Designing a minibinder for FliT

How can one small protein complement a helical surface where oily side chains lie among acids, bases and amides? It must cover the nonpolar patches while giving partners to the polar groups it takes out of water. The target here is the flagella biosynthesis regulatory protein FliT from Erwiniaceae, and the binder has 93 residues. All structures and binding changes come from a computer model and its score for the interface, with nothing measured in the lab.

Target sequence: MSHLPHVFETYQHLLSLSQNMLRLANDGEWDALIATEVDYVSAVEKMALVTQKHSLSDRTLQQIRPVLRHLIDNETEVKRLLQQRQDELSRLIAGSTTQRNVLHAYGNLSGQLLMPHDHN

Starting binder: SPSKSDADLLKFLNARLDDLIVEWRKSGSPDQGKLLAALESAADKLEKTLRKYEKALGRIINRFDIALEYFALLNGNDDGLEDALEAWRRRRR

Folding the sequences together gives this model.
Amino acid sequence: MSHLPHVFETYQHLLSLSQNMLRLANDGEWDALIATEVDYVSAVEKMALVTQKHSLSDRTLQQIRPVLRHLIDNETEVKRLLQQRQDELSRLIAGSTTQRNVLHAYGNLSGQLLMPHDHN
Amino acid sequence: SPSKSDADLLKFLNARLDDLIVEWRKSGSPDQGKLLAALESAADKLEKTLRKYEKALGRIINRFDIALEYFALLNGNDDGLEDALEAWRRRRR
């Protein structure tokens, strides 16, 4: 088939996106990483479309496998970094919520956030 | 880097609120009470923004889970490819 260069180019483009996402995750550029989601989804869908339309010979699979391996490695690491960040945000949010619950409990007991001075 | 700044700011506000609560309990100052209420309101808004970021990260993580399964099936030349792709497309919504 004459589509092999297009298939390889499509996989390479997705690999390039994954490399950029890994860089953004390592640099803590979470807003930029979130903004790449649309491009990532589009690139995966294009790759899947090209893969479905063409029989992938054993030779083609052998040529694509190094790209797939790098892609899997990159996205596995990006996922790990995303999970770490999500856990960090979850802990910060939980801490903030707990603090405000304490403040509301004091407000209810005293009617306001004004507590008596403690001399002891 | 709004999400980074927002997280750092919430950390700062939470620490400031802790300090202000201690001072307010000592003094009973109405001015410190007003400042405490304003800072609590700001922390609440930041928490809501960070929940949006937390949800966005969760969405991307789920996308990666599904895509990684599809890539693994491609790499192994396994028969589950169409099922994995259908799962990917379903998770789009």
């Amino acid at each position: 088939m004459s589509h092999l260069p297009h298939v390889f180019e499509t996989y390479q483009h997705l690999l390039s996106l994954s490399q950029n996402m890994l860089r953004l995750a390592n640099d803590g550029e979470w807003d930029a990483l979130i903004a790449t989601e649309v491009d990532y989804v589009s690139a995966v869908e294009k790759m899947a479309l090209v893969t479905q339309k063409h029989s992938l010979s054993d030779r083609t699979l052998q040529q694509i496998r190094p790209v797939l391996r790098h892609l899997i490695d990159n996205e596995t690491e990006v996922k790990r970094l995303l999970q770490q960040r999500q856990d960090e945000l979850s802990r910060l949010i939980a801490g903030s919520t707990t603090q405000r619950n304490v403040l509301h409990a004091y407000g209810n007991l005293s009617g306001q956030l004004l507590m008596p001075h403690d001399h002891n | 880097s709004p999400s980074k700044s927002d997280a750092d700011l919430l950390k700062f506000l939470n620490a400031r609120l802790d300090d202000l609560i201690v001072e307010w309990r000592k003094s009973g100052s109405p001015d410190q009470g007003k400042l405490l209420a304003a800072l609590e309101s700001a922390a609440d808004k930041l928490e809501k923004t960070l929940r949006k970021y937390e949800k966005a990260l969760g969405r991307i993580i789920n996308r990666f889970d599904i895509a990684l399964e599809y890539f693994a099936l491609l790499n192994g030349n396994d028969d589950g490819l169409e099922d994995a792709l259908e799962a990917w497309r379903r998770r789009r919504r």

Each mutant is made from the best design so far and compared with it. Changes are always in the binder, and residues belong to the binder unless assigned to the target, FliT.

1. Q: What does R25W+G33P do? Arg25, in the first helix, hydrogen-bonds to target Tyr106 and lies against it and Met115; Gly33, in the second, has no steady partner. A: Predicted binding is about unchanged, and the starting design stays. Trp25 keeps only the packing on target Tyr106, Pro33 stays clear, and Trp88 gains a hydrogen bond to target Glu45. Arginine's hydrogen bond seems dispensable.

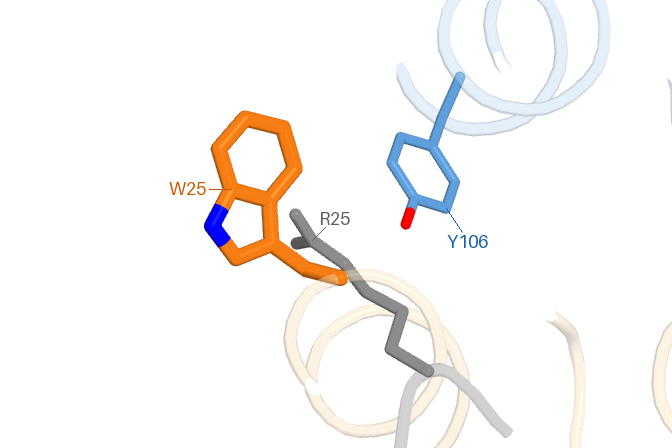
R25W near target Tyr106, with the old binder laid onto the new pose; close-ups show old side chains gray, new ones orange and target residues blue. In every panel, a dashed line is a polar contact in that particular model; the text goes by what most predictions agree on, which may be fewer bonds.

2. Q: How does E40P+I61R fare? In the second helix, Glu40 rests on target Arg100 and Leu103, and Ile61 on target Lys79, Leu82, Gln83 and Gln86. A: It is inferior by the score. Pro40 still packs, and Arg61 hydrogen-bonds to both glutamines. However, proline may strain the helix, and arginine brings positive charge beside target Lys79.

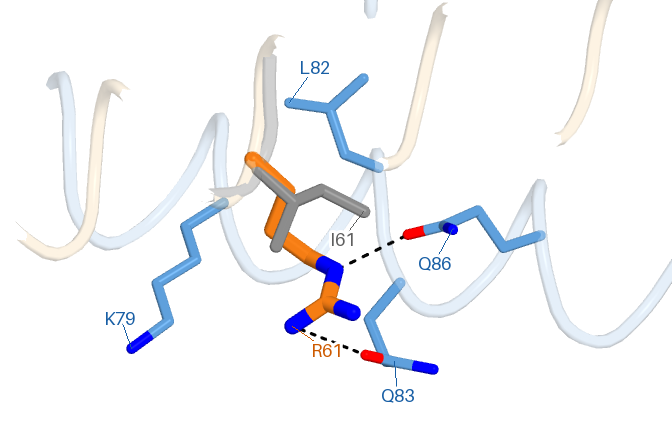
I61R with target Lys79, Leu82, Gln83 and Gln86.

3. Q: What follows from L36M+E47D? Leu36 touches target Leu103. Glu47 lies on target Ile93, hydrogen-bonds to Thr97 and forms a salt bridge with Arg100. A: Predicted binding is reduced. Met36 keeps its contact, but Asp47 only grazes target Ile93 and Ser96. One carbon shorter, aspartate probably cannot deliver the same charge to the right place.

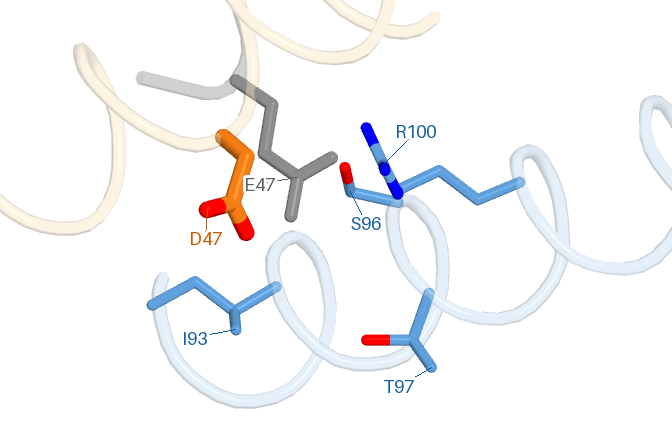
E47D with target Ile93, Ser96, Thr97 and Arg100.

4. Q: What happens with N14Y+D65W? Asn14 sits against target Ser96 and Gln99, with a backbone hydrogen bond to the latter; Asp65 pairs with target Lys79. A: Predicted binding is greatly reduced. Tyr14 lies on target Ser96 and Arg100, and Trp65 on Lys79, but the hydrogen bond and salt bridge are gone. Ser3 also lets go of target Asp31. Bulky rings may be poor substitutes for these small polar groups.

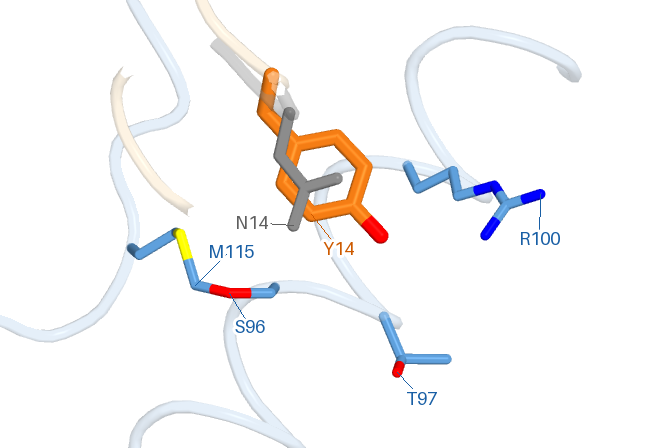
N14Y with target Ser96, Thr97, Arg100 and Met115, the old binder laid onto the new pose.

5. Q: What is the effect of S1N+D18S+R25K+K26G? Ser1 brushes target Glu29 and Asp31. Asp18, Arg25 and the Lys26 backbone hydrogen-bond to target Gln99, Tyr106 and His117, respectively. A: The mutant is about level by the score and is not kept. Asn1 bonds to the backbone of target Gly28 and Lys25 keeps the Tyr106 bond, while Ser18 and Gly26 lose theirs. Those lost bonds may be worth little, or be offset.

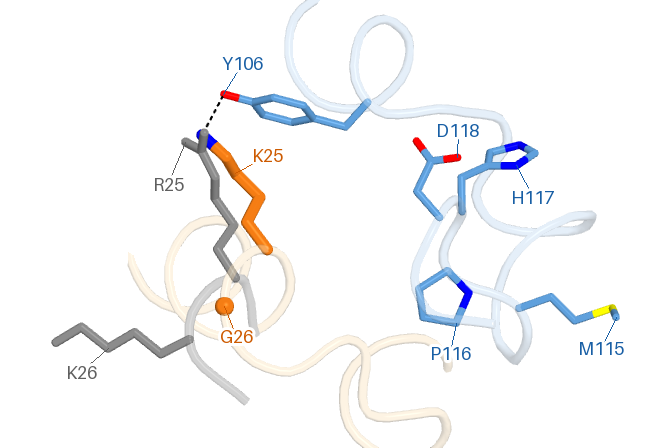
R25K and K26G with target Tyr106, Met115, Pro116, His117 and Asp118.

6. Q: Where does R25A+R91L lead? Arg25 meets target Tyr106 and Met115, while Arg91, in the closing loop, has no lasting contact. A: Predicted binding is improved, making this the best design so far. Ala25 still touches target Tyr106, and Leu91 finds no partner. Trp88 bonds to target Glu45, but it also did so in mutant 1 without benefit. The contacts do not explain the gain.

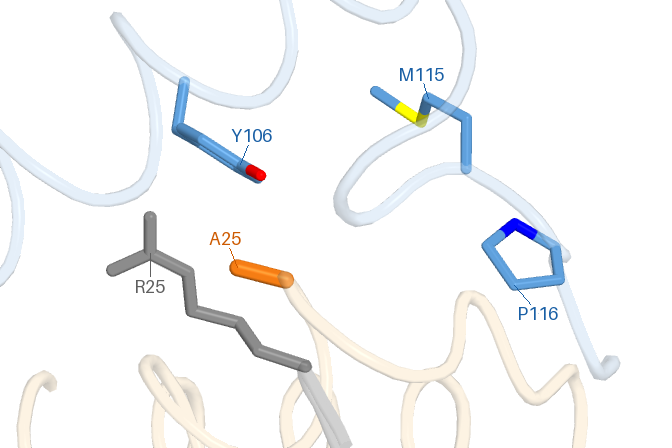
R25A with target Tyr106, Met115 and Pro116.

7. Q: What does W24Y+R63E+F64L+N75G do? Trp24 touches target Tyr106, and Arg63 target Val41. Phe64 nestles among target Met21, Tyr40, Glu75, Val78 and Lys79. Asn75 meets target Leu68 and makes a backbone hydrogen bond with Arg65. A: This mutant is inferior by the score, and the binder shifts on FliT. Tyr24 and Glu63 lose contact, Gly75 only skims target Asp58, and Leu64 moves to target Leu68 and Ile72. Leucine may underfill the phenylalanine's pocket, though any of these changes could contribute.

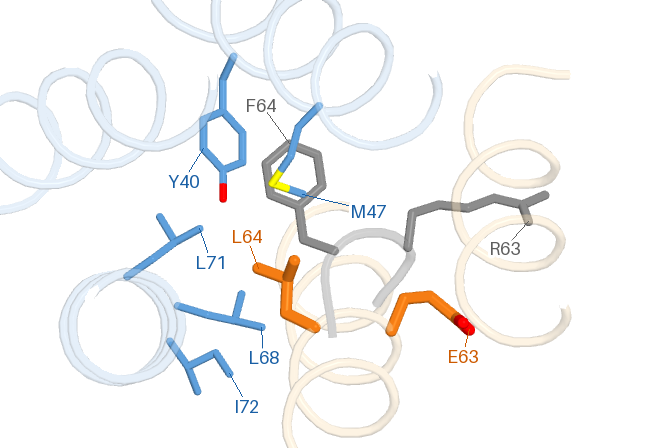
F64L and R63E with target Tyr40, Met47, Leu68, Leu71 and Ile72, the old binder laid onto the new pose.

8. Q: How does P2N+D44Y+E54I+L68I compare? Pro2 rests on target Asp31, and Asp44 pairs with target Arg100. Glu54 hydrogen-bonds to target Ser90 and, through backbone, Gln86. Leu68 touches target Ile72 and Glu75. A: It is superior by the score and becomes the best design so far. Ile54 keeps the backbone bond and packs against target Gln86 and Leu89. Tyr44 lies on target Arg100, Ile68 meets Glu75 and Thr76, and Asn2 hardly reaches Asp31. Added nonpolar packing plausibly helps, but no single change can be credited.

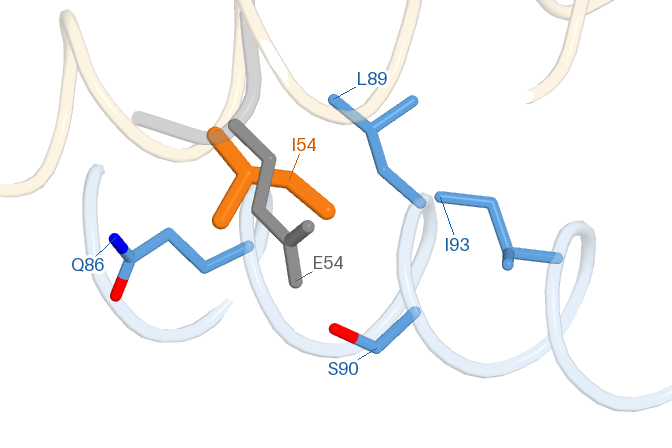
E54I with target Gln86, Leu89, Ser90 and Ile93.

9. Q: What comes of S3N+F64L+F71S+N75G? Ser3 hydrogen-bonds to target Asp31, and Asn75 to target Arg65. Phe64 occupies its pocket, while Phe71 sits among target Leu14, Met47, Leu68, Leu71 and Ile72. A: Predicted binding is sharply reduced. The model cannot place the binder with confidence, so new contacts are unknown. Removing both rings probably leaves much of FliT's hydrophobic surface poorly covered.

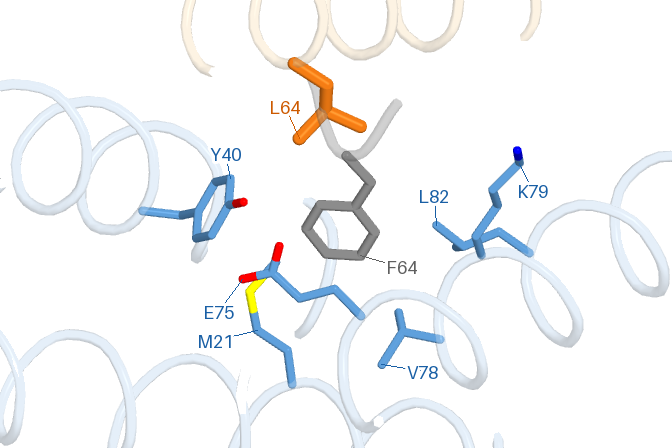
F64L laid onto the earlier design's pose, with target Met21, Tyr40, Glu75, Val78, Lys79 and Leu82.

10. Q: What about Y44E+A67H? Tyr44 lies along target Arg100, and Ala67 just reaches target Tyr40. A: Predicted binding is reduced. His67 meets target Tyr40 and Val44 and hydrogen-bonds to Glu75. Glu44 touches target Arg100 without a salt bridge, and Glu40 loses its bridge to that arginine. Losing the tyrosine or burying a polar histidine could outweigh the new contacts.

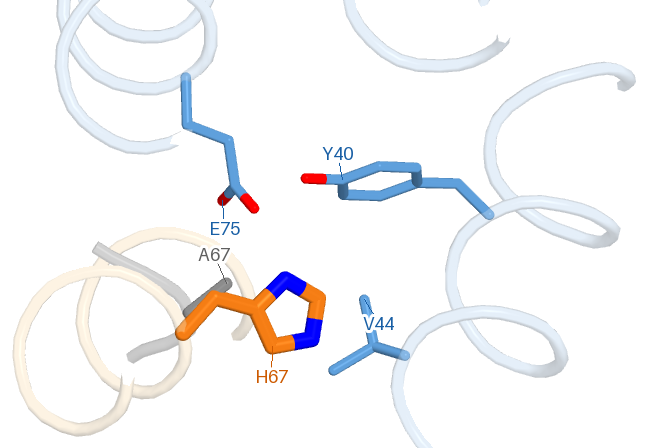
A67H with target Tyr40, Val44 and Glu75.

11. Q: How does D18K+E47T turn out? Asp18 hydrogen-bonds to target Gln99, and Glu47 engages target Ile93, Ser96, Thr97 and Arg100. A: By the score, it is inferior. Lys18 scarcely meets the glutamine, and Thr47 keeps only target Ile93. Mutant 5 gave up the Asp18 bond without evident cost, so the loss of Glu47's polar network is the likelier cause.

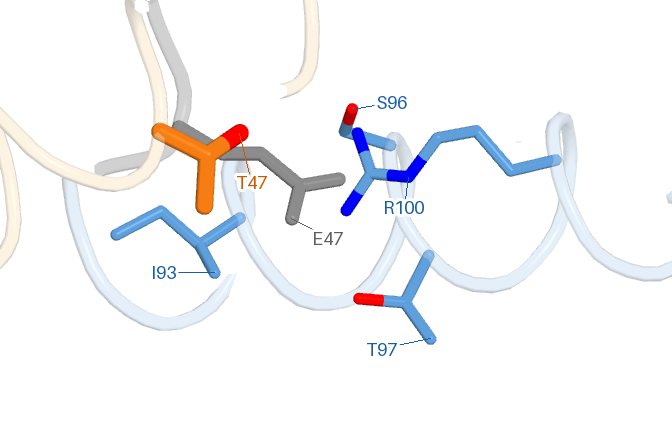
E47T with target Ile93, Ser96, Thr97 and Arg100.

12. Q: What does S3N+N75G do? Ser3 bonds to target Asp31, while Asn75 lies against target Arg65 and Leu68, with a backbone bond to the arginine. A: Predicted binding is essentially unchanged, and the pair is not kept. Both backbone bonds survive, and Asn3 touches target Trp30 and hydrogen-bonds to Arg85. Since this pair is tolerated, F64L+F71S probably accounts for the result of mutant 9.

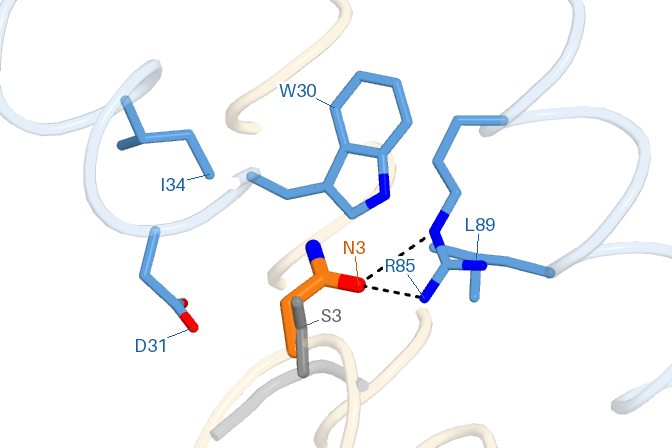
S3N with target Trp30, Asp31, Ile34, Arg85 and Leu89.

13. Q: What results from K4R+A25L? Lys4 lightly touches target Asp31 and Arg85, and Ala25 now just brushes target His117. A: The two designs are about equal by the score, so the earlier one stays. Arg4 hydrogen-bonds to the backbone of target Asp27 and Gly28, and Leu25 meets target Tyr106, while Trp24 leaves target Pro116. These peripheral contacts appear to count for little overall.

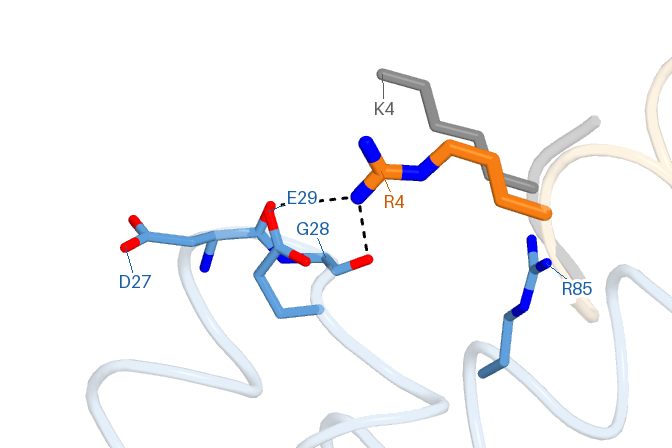
K4R with target Asp27, Gly28, Glu29 and Arg85.

14. Q: How does L50F+I54E fare? Leu50 covers target Leu89 and Ile93, and Ile54, a helical turn away, lies on target Gln86 and Leu89. A: It is far inferior by the score. Phe50 additionally reaches target Leu92, and Glu54 regains its bond to Ser90 but leaves Leu89. Arg51 comes close to the like-charged target Arg100, and Leu10 and Asn14 lose contacts. Earlier best designs carried Glu54, so crowding by the larger ring may be part of the cause.

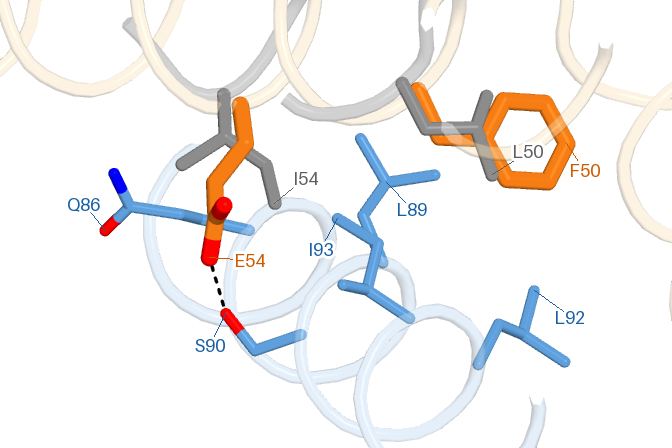
I54E and L50F with target Gln86, Leu89, Ser90, Leu92 and Ile93.

15. Q: What happens with Y53K+W88A? Tyr53 grazes target Asp31 and Leu89. Trp88, in the third helix, spans target Tyr40, Val41, Val44 and Glu45 and hydrogen-bonds to that glutamate. A: Predicted binding is reduced. Lys53 forms a salt bridge with target Asp31, but Ala88 only skims target Ala48. The new charge pair probably cannot make up for the surface the tryptophan covered.

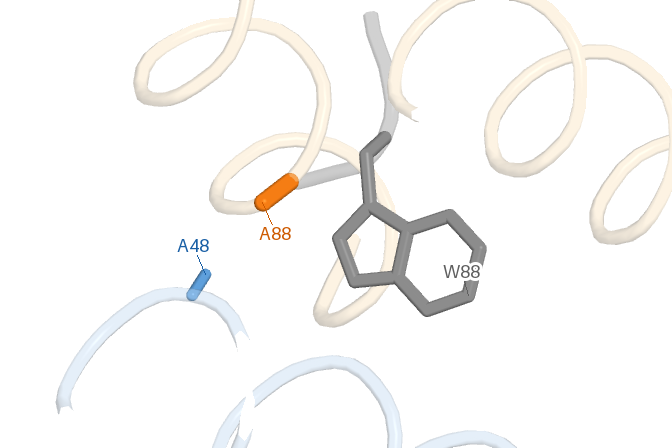
W88A near target Ala48, with the old binder laid onto the new pose.

16. Q: What is the effect of L36W+E40Y+R51S+L57D? Leu36 and Glu40 touch target Leu103, and Glu40 also pairs with target Arg100. Arg51 rests on target Ile93, and Leu57 lies among target Ile34, Leu82, Arg85 and Gln86. A: Predicted binding is greatly reduced. The binder moves, and none of the new residues holds a steady contact. Aspartate in Leu57's largely oily niche is a plausible cause, as is the added bulk at positions 36 and 40.

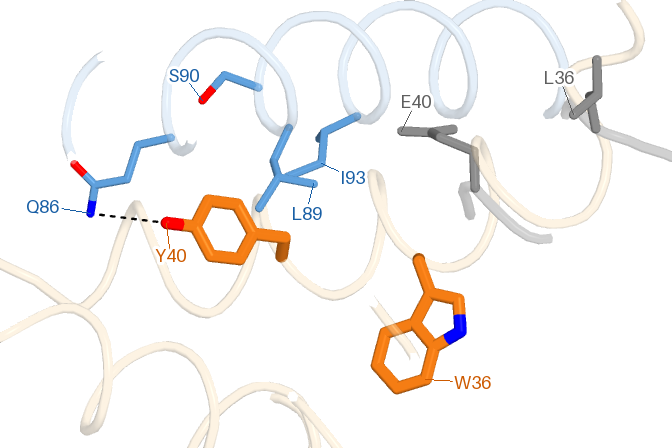
E40Y and L36W with target Gln86, Leu89, Ser90 and Ile93, the old binder laid onto the new pose.

17. Q: Where does L10V+L50E+R59H+L85N lead? Leu10 touches target Leu92 and Ser96, Leu50 target Leu89 and Ile93, and Leu85 target Ala48. Arg59 pairs with target Glu37. A: The mutant is markedly inferior by the score. Val10 keeps only target Leu92, Glu50 keeps only Ile93, and Asn85 moves to Gln52. His59 loses the salt bridge. Thinner hydrophobic cover and a charge beside target Ile93 probably add to that loss.

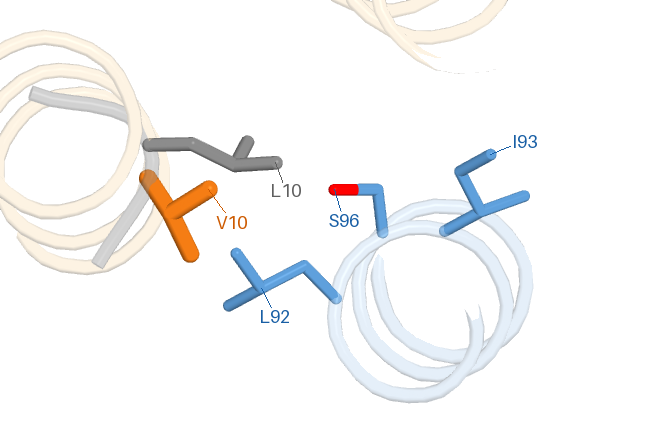
L10V with target Leu92, Ile93 and Ser96.

18. Q: What does A43V+Y70L do? Ala43 sits at the edge of target Ser96, and Tyr70 lies across target Met47 and Ala48. A: Predicted binding is reduced. Val43 reaches target Arg100, but Leu70 leaves both former partners and just grazes target Val44. Trp88 also loses its bond to target Glu45. Leucine may lack the ring's reach, although the valine could share responsibility.

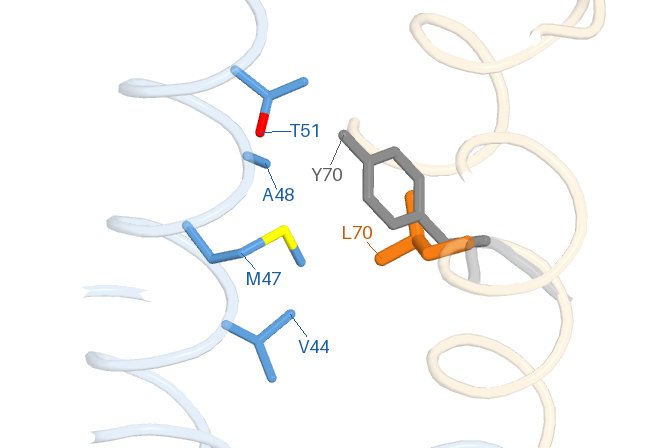
Y70L with target Val44, Met47, Ala48 and Thr51.

19. Q: How does E47Q+R59Y compare? Glu47 hydrogen-bonds to target Ser96 and Thr97 and pairs with Arg100, while Arg59 pairs with target Glu37. A: It is inferior by the score. Gln47 still rests on target Ile93 and Ser96 but makes none of the polar bonds. Tyr59 loses contact, and Arg63 takes over the bridge to target Glu37. With mutants 3 and 11, this suggests that position 47 needs both length and negative charge, though each test included another change.

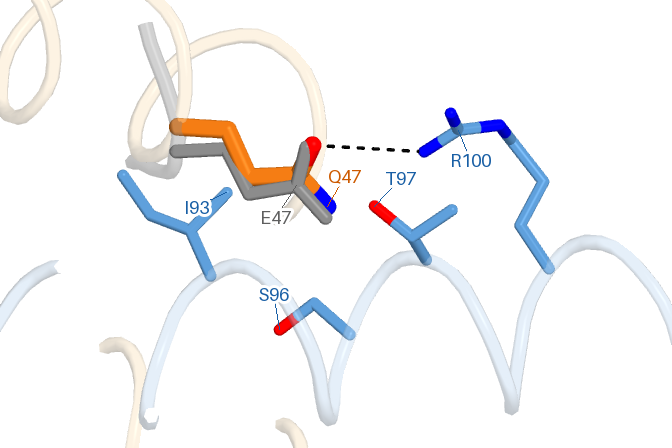
E47Q with target Ile93, Ser96, Thr97 and Arg100.

The best design overall is mutant 8, which carries P2N+R25A+D44Y+E54I+L68I+R91L relative to the start. It is superior to the starting design by the score, and its interface is predicted with confidence.

Final binder: SNSKSDADLLKFLNARLDDLIVEWAKSGSPDQGKLLAALESAAYKLEKTLRKYIKALGRIINRFDIAIEYFALLNGNDDGLEDALEAWRRLRR

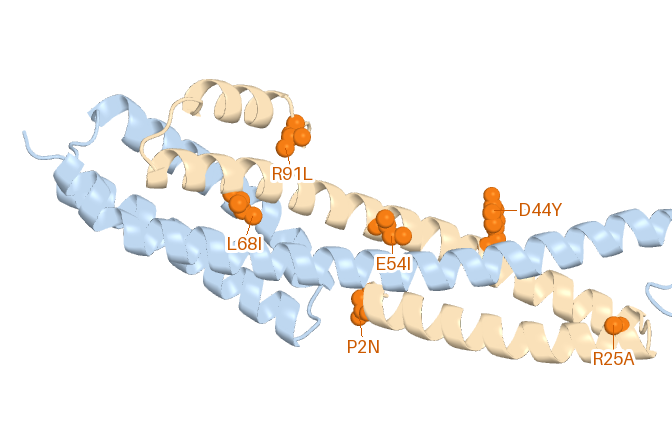
The final complex, with the target pale blue, the binder pale orange and side chains that differ from the start as orange spheres.

What, then, does FliT want from a binder? Every mutant combined changes, so preferences at single positions are inferences. The predictions favor an interface carried mainly by the second helix. Phe64 fills the pocket around target Met21, Tyr40 and Val78, and Phe71 the one around target Leu14, Met47 and Ile72. Tyr70 and the third helix's Trp88 cover the neighboring surface. Aliphatic side chains suit the adjoining stretch, with Leu50 and Ile54 by target Leu89, and Leu57 and Ile61 by target Leu82.

Among polar contacts, the predictions favor glutamate at position 47, reaching target Arg100, with Glu40 and Tyr44 alongside. They also support keeping Asn14 by target Gln99, Asp65 by target Lys79 and Arg59 by target Glu37, on weaker evidence. Positions 1, 3, 4 and 25 appear tolerant.

The predictions argue against shrinking the aromatic anchors, putting charges on the oily patches, shortening or neutralizing Glu47, and forcing large rings into positions 14, 50 or 65. An extra hydrogen bond or salt bridge is not, by itself, a reason to expect tighter binding.